Scientist: A tryptophan on one of the target's helices stands out at this site, with two glutamates farther along. The target is an actinomycete HicB family antitoxin from a type II toxin-antitoxin system, and the binder is an antibody Fv.

Target sequence: MNVRILHHHEPPYGWWFDSPDVPGLSGSADTLAVARGEAESVVRWHLTCEAEEAGLPAPDIAAVEFEHFVNDPAAAVPAAA

Starting Fv: VH: EVQLVESGGGLVQPGGSLRLSCAASGFTFRLGQIHWVRQAPGKGLEWVAYINILIGLTSYADSVKGRFTISADTSKNTAYLQMNSLRAEDTAVYYCARGKEPNNNYLDYWGQGTLVTVSS VL: DIQMTQSPSSLSASVGDRVTITCRASQSVFNFLAWYQQKPGKAPKLLIYSTSKLASGVPSRFSGSRSGTDFTLTISSLQPEDFATYYCQQTRLLPLTFGQGTKVEIK

Predicted starting complex, target first:
């Protein structure tokens, strides 16, 4: 399963994120590095809650793959990989 | 089909105590977050307290810290607000409400409220 | 603590009018802002979360927007059922804080 995470930079206040693949997912952090880790943790939490509420088996949260994107119009430099 | 039902409101003297209950249904209670929000007669909304049930994390408004305690009993799908050392300014309708997202604290379902009156 | 300053405190409008309500945060809340509708004698109802996302079942005449720390709720064509008090709430940091409310009266 692949989850896209969009990170939005708002200097000097920090970063916030959402996802087109997990409606309602959001959060924030002071740095992009922290925001990446927080976003993955929150997605795994969300998937676990959805499965439990649907009466489904716990998902394989270790198998979830993430694509992180930076949506920062002020930054013209392409992501390094 | 998410429902939250408050109970336990009533008339109490200053310095007294009261325990409110929030009976929950239609979602997995142990994975939820429950907030208490109050509204004094003719006034706006004031956040009071929160519990993340799974991890037991709690937080309180400064106006109630040390006097109010939020808790949850997962065997009864019920959250509680223990209110001690009550004051006239605690008079309000008390709502319980569900927070859905761990890092974005909007309240998507609300109970109908229970009235607490603190008066001599 | 983050203070939320809401304006106006009340307004009167006719059915079909465009209505705007504003809310200003005392510090950044990113897009973590919700709007609630409350009718007399009823609990609040979530209208909008994350600045602009409509809660389930909310009519598309309701919309939200942001400019920095200023947030706007817009009702594009006021309906009789929109008579209510509206509250903003920052959802970023505990303690959660609400604006003081805006009462919308239908002429």
């Amino acid at each position: 399963m692949n989850v896209r995470i969009l990170h939005h930079h708002e200097p000097p206040y920090g970063w916030w994120f959402d996802s087109p693949d997990v409606p309602g997912l959001s959060g924030s952090a002071d740095t992009l590095a922290v925001a990446r880790g927080e976003a993955e943790s929150v997605v795994r939490w969300h998937l676990t809650c959805e499965a439990e509420e649907a009466g489904l088996p716990a998902p394989d949260i270790a198998a979830v793959e993430f694509e992180h994107f930076v949506n920062d119009p002020a930054a013209a430099v392409p992501a390094a990989a | 089909e998410v429902q939250l039902v408050e109970s336990g409101g009533g008339l109490v003297q200053p310095g007294g105590s009261l325990r409110l209950s929030c009976a929950a249904s239609g979602f997995t209670f142990r994975l939820g977050q429950i907030h208490w929000v109050r509204q004094a007669p003719g006034k706006g909304l004031e956040w009071v307290a929160y519990i993340n049930i799974l991890i037991g994390l709690t937080s309180y408004a400064d106006s109630v810290k040390g006097r109010f305690t939020i808790s949850a009993d997962t065997s009864k799908n019920t959250a509680y607000l223990q209110m001690n050392s009550l004051r006239a300014e605690d008079t309000a309708v008390y709502y319980c409400a569900r927070g859905k997202e761990p890092n974005n604290n909007y309240l998507d379902y609300w109970g109908q409220g229970t009235l607490v009156t603190v008066s001599s | 603590d983050i203070q939320m300053t809401q304006s106006p405190s009340s307004l009167s409008a006719s059915v079909g009018d465009r209505v705007t309500i504003t809310c200003r945060a005392s510090q950044s809340v990113f897009n973590f802002l919700a709007w609630y509708q409350q009718k007399p004698g009823k609990a609040p109802k979530l209208l909008i979360y994350s600045t602009s996302k409509l809660a389930s079942g909310v009519p598309s005449r309701f919309s939200g927007s942001r400019s920095g720390t200023d947030f706007t709720l817009t009702i594009s064509s006021l309906q009789p059922e929109d008579f209510a008090t509206y509250y903003c709430q920052q959802t970023r940091l505990l303690p959660l804080t609400f604006g003081q409310g805006t009462k919308v009266e239908i002429k």

Colleague: All the structures and binding effects we discuss are computed, not measured. Numbering runs sequentially along each chain. HC and LC mark the antibody's heavy and light chains, and unprefixed residues, like that tryptophan, W45, are the target's. Each mutant builds on the running best and is compared with it.

Scientist: Take HC F27S + HC L54V. HC F27 grazes E53, and HC L54 rests on W45. Do the edits leave binding unchanged?

Colleague: No, predicted binding drops sharply. The mutant has no reliable pose, so its contacts are unknown. Valine may be too short to cover W45, or losing the phenylalanine may unsettle CDR-H1.

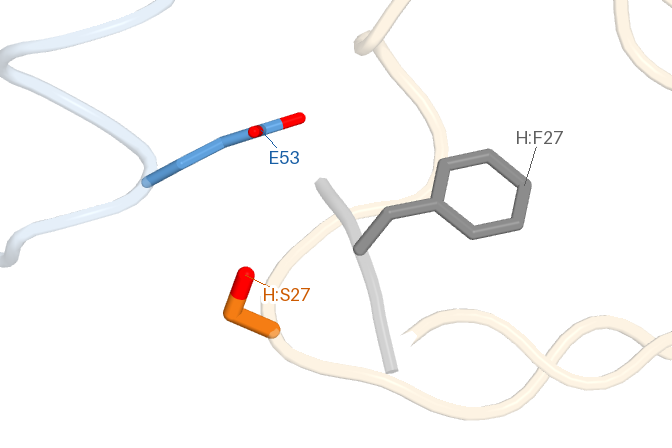
HC F27S near E53, overlaid on the earlier pose, with the old side chain gray, the new one orange and the target blue. Here and below, any dashes link polar atoms that lie close in one sampled model; some don't hold up in repeat predictions, and the text doesn't count them.

Scientist: HC R30 forms a salt bridge with E52, and HC P102 sits against V42 and W45. Does HC R30Y + HC P102L disrupt association?

Colleague: Yes, predicted association weakens. Both replacements only brush those partners. Tyrosine cannot pair charges with E52, and leucine may lose a loop shape that proline holds.

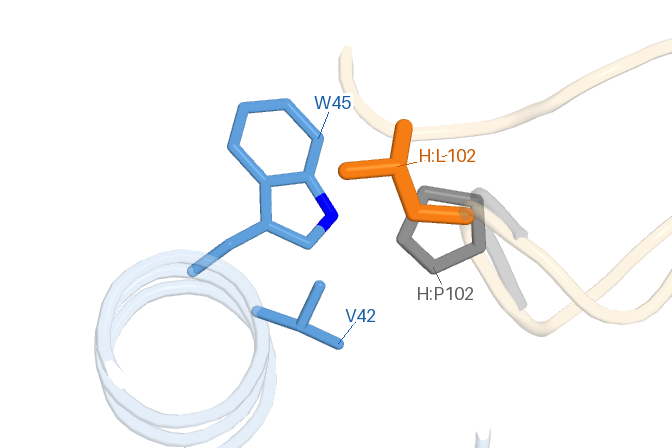
HC P102L with V42 and W45.

Scientist: HC P102M + HC N103S changes that proline and its neighbor, which lightly touches S26, G27, E38 and V42. Improvement or liability?

Colleague: A predicted liability. Methionine keeps W45 but loses V42, and serine only skims S26 and G27. HC T28 gains a backbone hydrogen bond to E53, while HC E101 loses its bond to H46. Letting go of V42 may contribute.

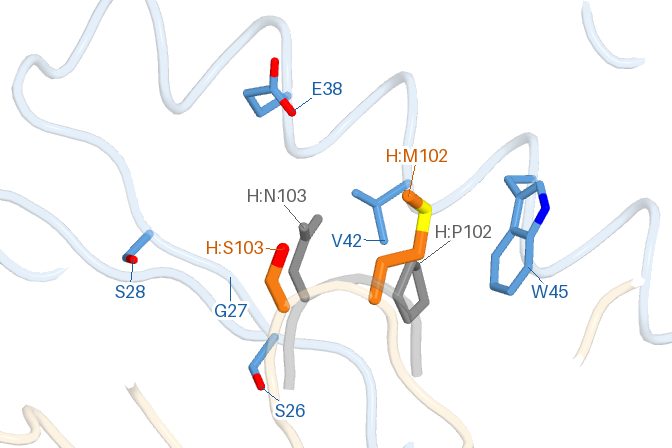
HC P102M + HC N103S with S26, G27, E38, V42 and W45.

Scientist: HC R30H + HC F30D would be the wrong chain for the phenylalanine, I take it: the pair is HC R30H + LC F30D. The arginine pairs with E52, and LC F30 lies across E10, Y13, G14, W16 and S28. Is this beneficial?

Colleague: No, it is predicted to be highly detrimental, with no trustworthy pose. Histidine is short and mostly uncharged, and aspartate would put negative charge beside E10 on a largely aromatic patch. Either could hurt.

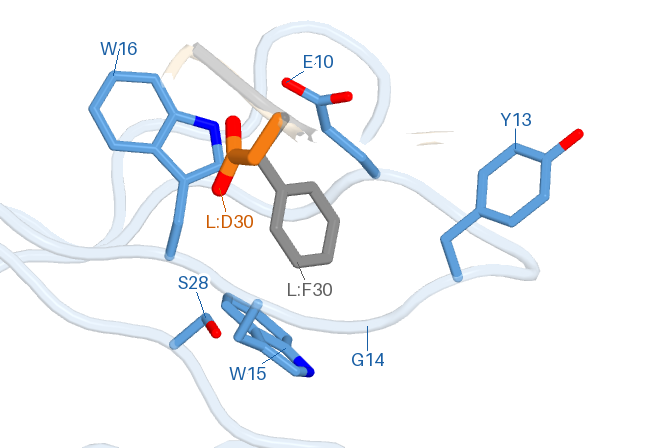
LC F30D overlaid on the earlier pose, with E10, Y13, G14, W16 and S28.

Scientist: HC L31 nestles against W45, C49 and E52, while HC Q33 has no lasting contact. Is binding preserved in HC L31Q + HC Q33R?

Colleague: No, modelled binding is reduced and the pose is uncertain. A polar amide plausibly suits the tryptophan and cysteine less than leucine does, though the arginine could also interfere.

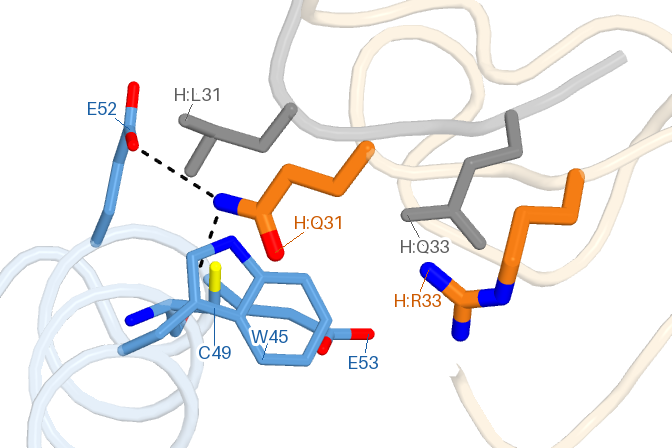
HC L31Q + HC Q33R with W45, C49, E52 and E53.

Scientist: LC F30L + LC N31H alters the phenylalanine on the aromatic patch and an asparagine lying against W16. Does binding stay the same?

Colleague: No, computed binding falls steeply, and no pose is dependable. Leucine stays hydrophobic but lacks a flat ring, which may matter here; histidine might also crowd W16.

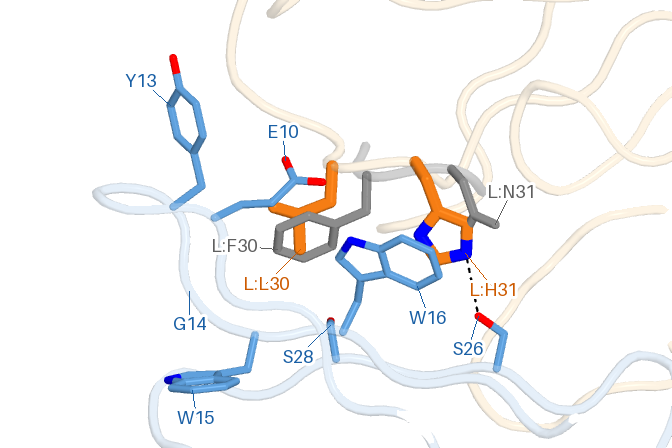
LC F30L + LC N31H with E10, Y13, G14, W16 and S28.

Scientist: Consider HC E101N + HC N103Y + HC N104D + LC K53L. HC E101 meets G24 and hydrogen-bonds to H46, HC N103 makes only glancing contacts, HC N104 bonds to S26, and LC K53 has no steady partner. Is association disrupted?

Colleague: No, predicted association is promoted, and this becomes the running best. HC N101 hydrogen-bonds to S26, including its backbone. HC Y103 covers G27 and V42 and bonds to E38, while HC D104 just brushes S26 and LC L53 brushes G24. Elsewhere HC P102 loses V42, but LC Q27 meets Y13, LC S28 bonds to E10, and LC R92 bonds to the Y13 backbone. The tyrosine's reach from strand to helix and the asparagine's bonds look helpful, though neither is isolated.

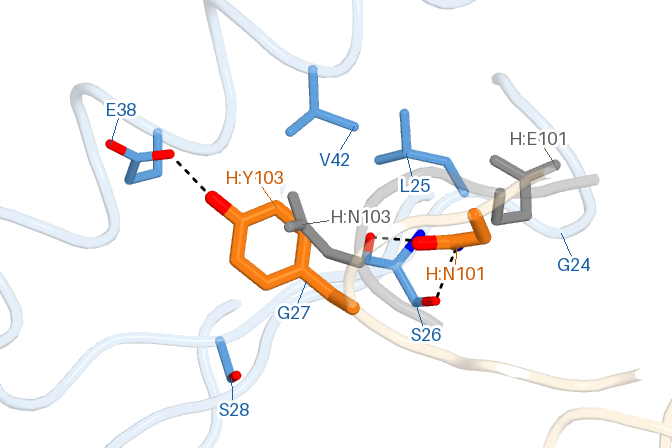
HC E101N + HC N103Y with G24, S26, G27, E38 and V42.

Scientist: HC R30K + HC L31F + LC R92T replaces residues that now contact E52, W45 and the Y13 backbone, respectively. Does that help, or is it a liability?

Colleague: It's a predicted liability. Phenylalanine keeps W45, but lysine and threonine find no stable partner, although HC K100 gains a salt bridge to E53. Positive charge alone apparently doesn't secure E52; arginine's longer, forked tip may be needed.

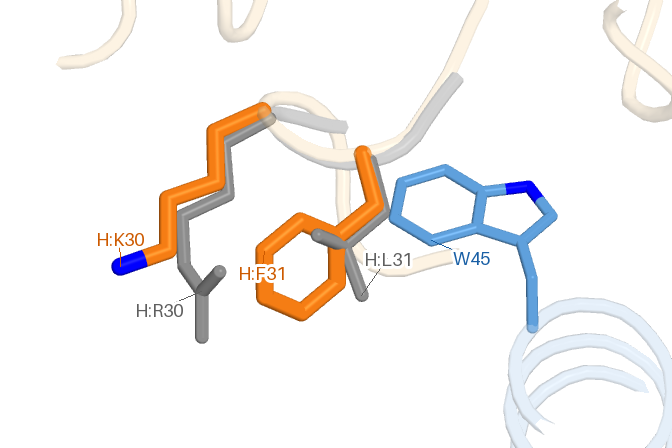
HC R30K + HC L31F with W45, the old binder overlaid on the new pose.

Scientist: HC T28 leans on E52, and HC N52 makes no consistent contact. Can HC T28P + HC N52I be regarded as beneficial?

Colleague: Yes, it is predicted to be beneficial, and both edits join the running best. Proline lies against E52 and E53, while isoleucine still has no steady partner. Proline may stiffen CDR-H1 against the helix, but isoleucine could contribute indirectly.

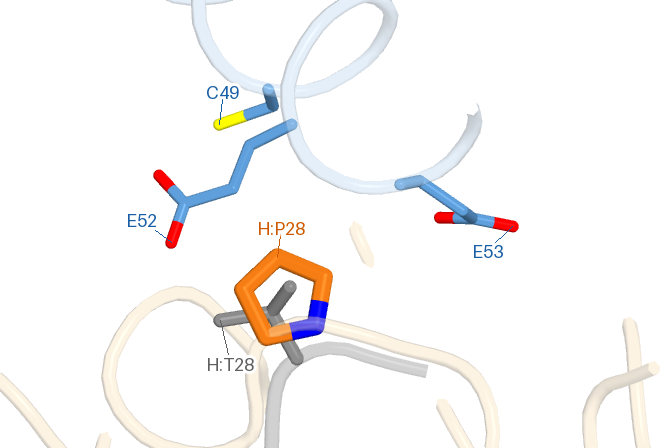
HC T28P with C49, E52 and E53.

Scientist: In this design HC K100 grazes E53, HC D104 bonds to S26, HC Y106 grazes G24, and LC S28 bonds to E10 and touches Y13. Is binding preserved with HC K100R + HC D104L + HC Y106N + LC S28R?

Colleague: No, predicted binding is greatly reduced, even though the arginines form salt bridges to E53 and E10. Leucine settles on G24 and asparagine has no steady contact. Both HC N101 bonds to S26 vanish, as does the LC Q27 contact with Y13. Losing the S26 network may outweigh the new charge pairs.

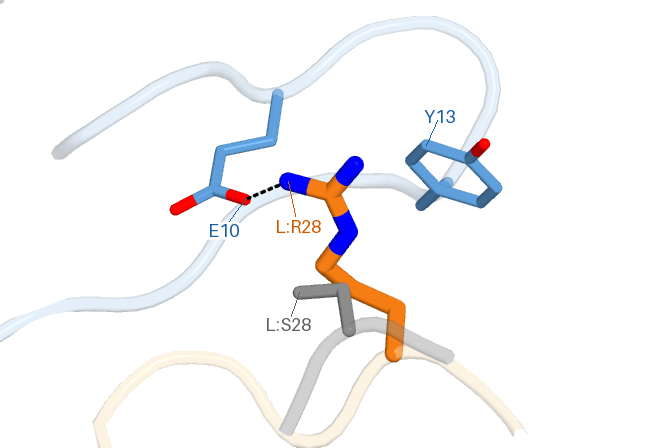
LC S28R with E10 and Y13.

Scientist: What about HC L31F + HC R98H + HC Y103T + LC F30M? The leucine covers W45, C49 and E52, the arginine pairs with E53, the tyrosine spans G27, S28, V42 and E38, and the phenylalanine covers the aromatic patch. Is binding unchanged?

Colleague: No, modelled binding goes far down. HC F31 adds T48 and a backbone bond to W45, but histidine loses E53. Threonine keeps V42 and bonds to the S26 backbone while dropping G27, S28 and E38. Methionine also misses S28, and LC S28 releases E10. Scattered gains elsewhere seemingly cannot replace two rings and a salt bridge.

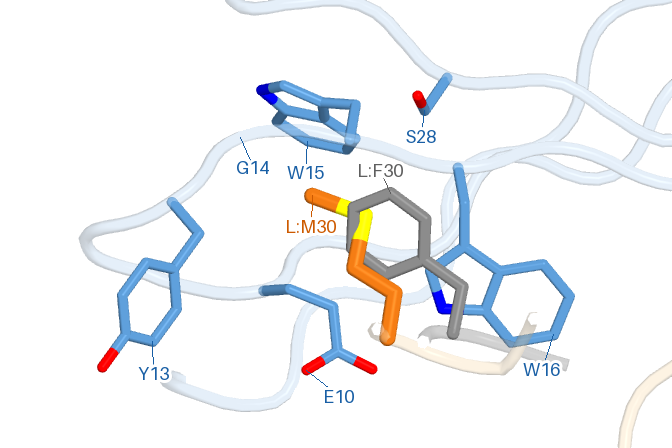
LC F30M with E10, Y13, G14, W16 and S28.

Scientist: HC Y106 only skims G24, whereas LC F32 lies over W16, S26, G27 and S28. Does HC Y106I + LC F32L disrupt association?

Colleague: Yes, severely, in the prediction. Isoleucine has no lasting contact, and leucine retains only S26 and G27. Despite added packing on W45 and E38, HC N101 loses its S26 bonds and HC Y103 leaves G27. The ring may support CDR-H3 as well as covering the strand.

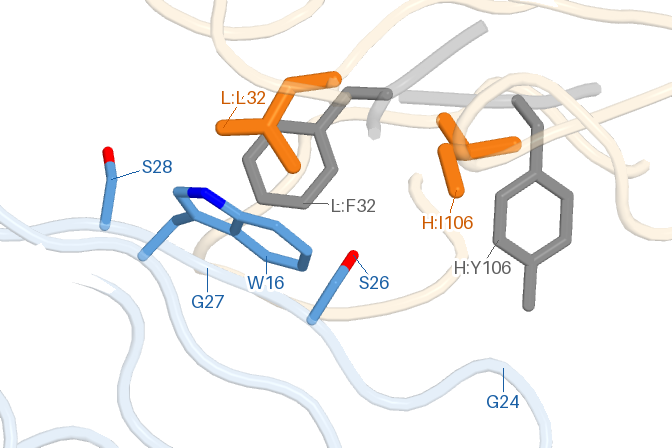
HC Y106I + LC F32L with W16, G24, S26, G27 and S28.

Scientist: In HC G26V + HC R30N + HC R98Y + LC N31F, the glycine grazes E53, the arginines pair with E52 and E53, and the asparagine touches W16. Improvement or liability?

Colleague: A major predicted liability, without a credible pose. Removing both arginines from the acidic end of the helix is a plausible cause, though the bulkier valine or phenylalanine might also clash.

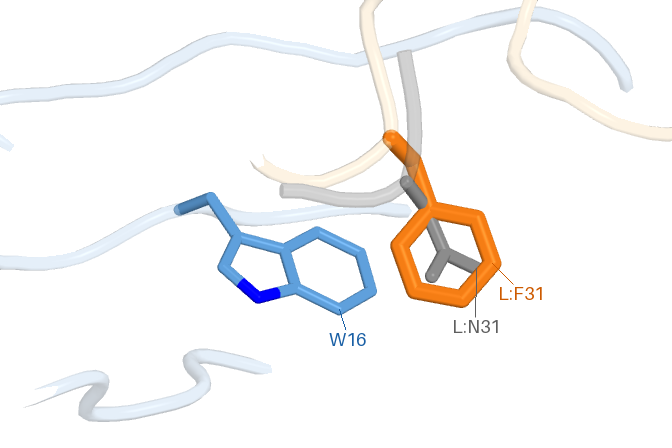
LC N31F with W16.

Scientist: HC L31I + HC Y103G + LC F32D + LC Y49N changes the leucine on W45, the tyrosine reaching E38, the phenylalanine over G27, and a framework tyrosine on G24. Does engagement benefit?

Colleague: No, the computed effect is strongly detrimental, and the mutant cannot be placed confidently. Three rings disappear together, probably stripping much of the packing surface.

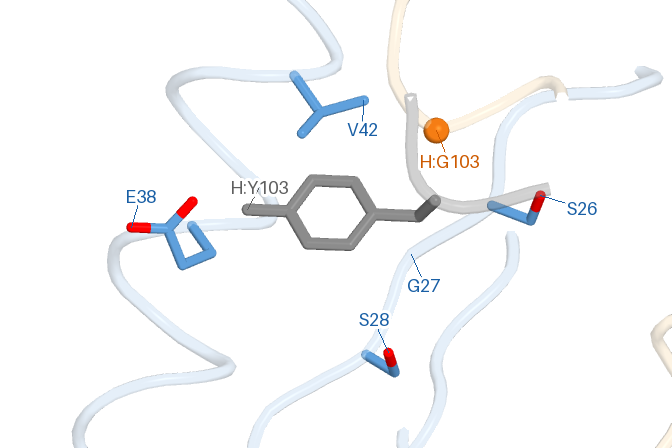
HC Y103G overlaid on the earlier pose, with S26, G27, S28, E38 and V42.

Scientist: HC G26 brushes E53, HC P28 rests on E52 and E53, and LC F30 covers the Y13 and W16 patch. Is binding preserved in HC G26L + HC P28Y + LC F30L?

Colleague: No, expected binding is much lower, with an unresolved pose. Leucine at LC position 30 again accompanies a large loss, but replacing glycine and proline could also reshape CDR-H1.

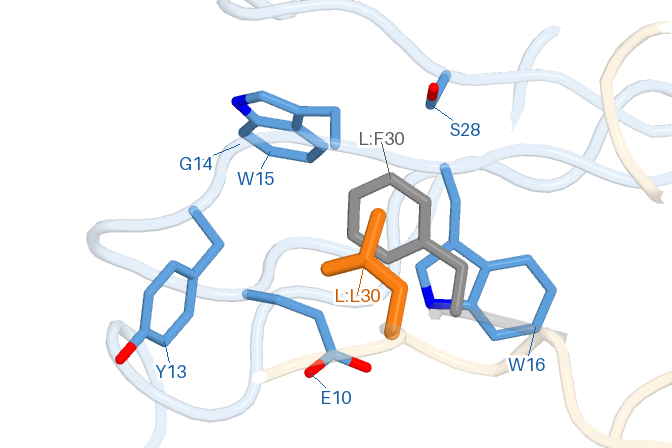
LC F30L with E10, Y13, G14, W16 and S28.

Scientist: Take HC L31Q + HC D104E + LC N31H + LC R92G. The original residues contact the W45 patch, S26, W16 and the Y13 backbone, respectively. Is binding left unchanged?

Colleague: No, predicted binding declines sharply, and no convincing pose emerges. The glutamine and histidine each appeared in an earlier weakened mutant. Glutamate may also overshoot S26, and glycine has no side chain to reach Y13.

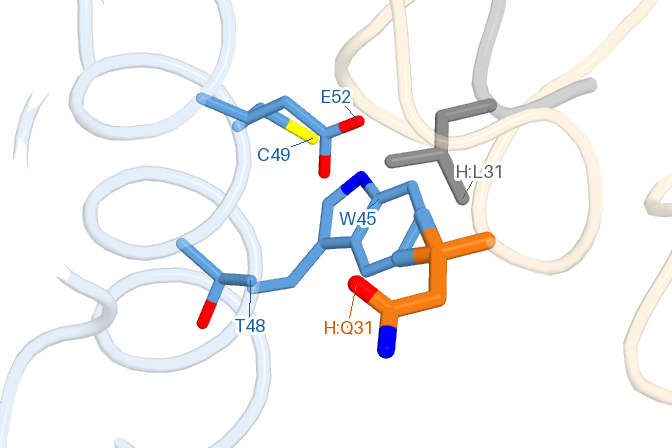
HC L31Q with W45, T48, C49 and E52.

Scientist: HC N101 bonds twice to S26, and LC F32 spans W16 and S26 through S28. Does HC N101S + LC F32L disrupt association?

Colleague: Yes, modelled association is badly disrupted. Serine merely skims S26, V42 and W45, and leucine keeps only G27. HC L31 and HC L54 stop packing on W45, despite a few gains elsewhere. Both LC F32L mutants lose the ring's W16 contact and the S26 bonds from HC position 101, suggesting these features work together.

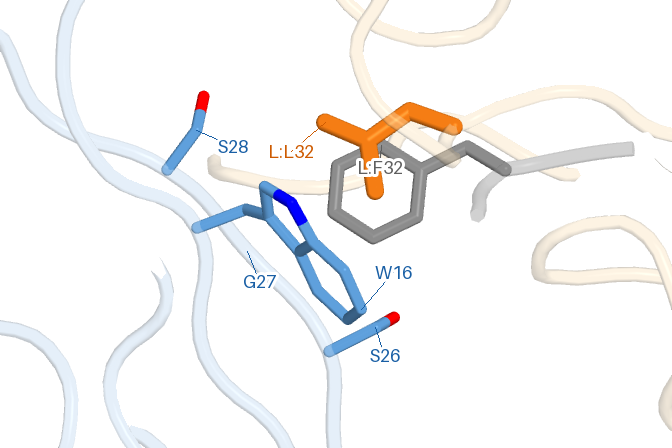
LC F32L with W16, S26, G27 and S28.

Scientist: HC G32A + HC L57D + LC L94E changes three residues with no steady target contact. Does it improve binding, or is it a liability?

Colleague: It improves predicted binding and becomes the running best. The new residues have no steady contacts either, so contacts don't explain the gain. Alanine might firm up CDR-H1, but that is conjecture.

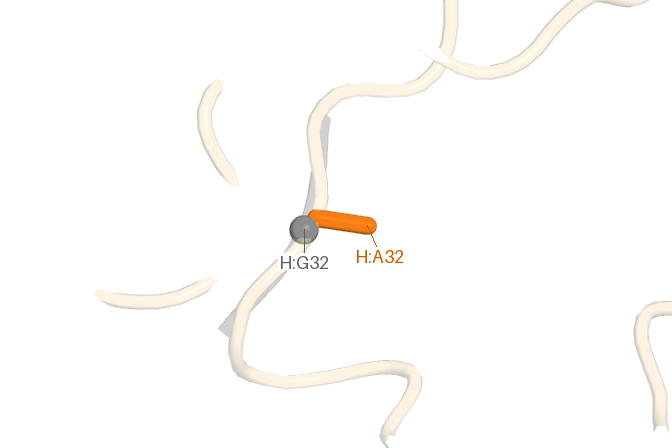
HC G32A, with no target residue close enough to be drawn.

Scientist: Which design is best overall?

Colleague: That one, with a confidently modelled interface and predicted binding far better than the start's. It carries HC T28P + HC G32A + HC N52I + HC L57D + HC E101N + HC N103Y + HC N104D + LC K53L + LC L94E.

Final Fv: VH: EVQLVESGGGLVQPGGSLRLSCAASGFPFRLAQIHWVRQAPGKGLEWVAYIIILIGDTSYADSVKGRFTISADTSKNTAYLQMNSLRAEDTAVYYCARGKNPYDNYLDYWGQGTLVTVSS VL: DIQMTQSPSSLSASVGDRVTITCRASQSVFNFLAWYQQKPGKAPKLLIYSTSLLASGVPSRFSGSRSGTDFTLTISSLQPEDFATYYCQQTRLEPLTFGQGTKVEIK

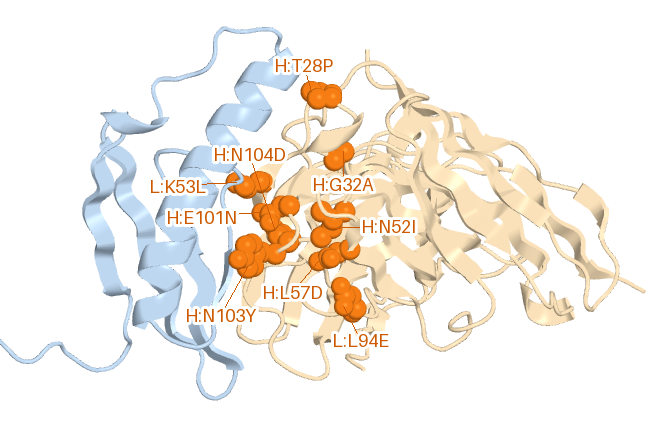
The final complex, with the target pale blue, the binder pale orange and side chains that differ from the start as orange spheres.

Scientist: So what does this target want from a binder?

Colleague: Every mutant combines edits, so individual preferences are inferences. On the strands, the predictions favor flat rings at LC F30 and LC F32 over Y13, W16 and G27, with a compact LC N31 beside W16. LC S28 and LC R66 engage E10, and LC R92 bonds to the Y13 backbone. In the middle they favor short hydrogen-bonding side chains, HC N101 and HC D104, at S26, with HC Y103 reaching V42 and E38. Along the helix they favor leucines at HC 31 and HC 54 on W45, proline at HC 28, and positive HC R30, HC R98 and HC K100 facing E52 and E53.

They argue against trading those rings for smaller or charged side chains, making HC 31 polar, replacing the arginines facing E52 and E53, or adding salt bridges at the expense of the S26 hydrogen bonds.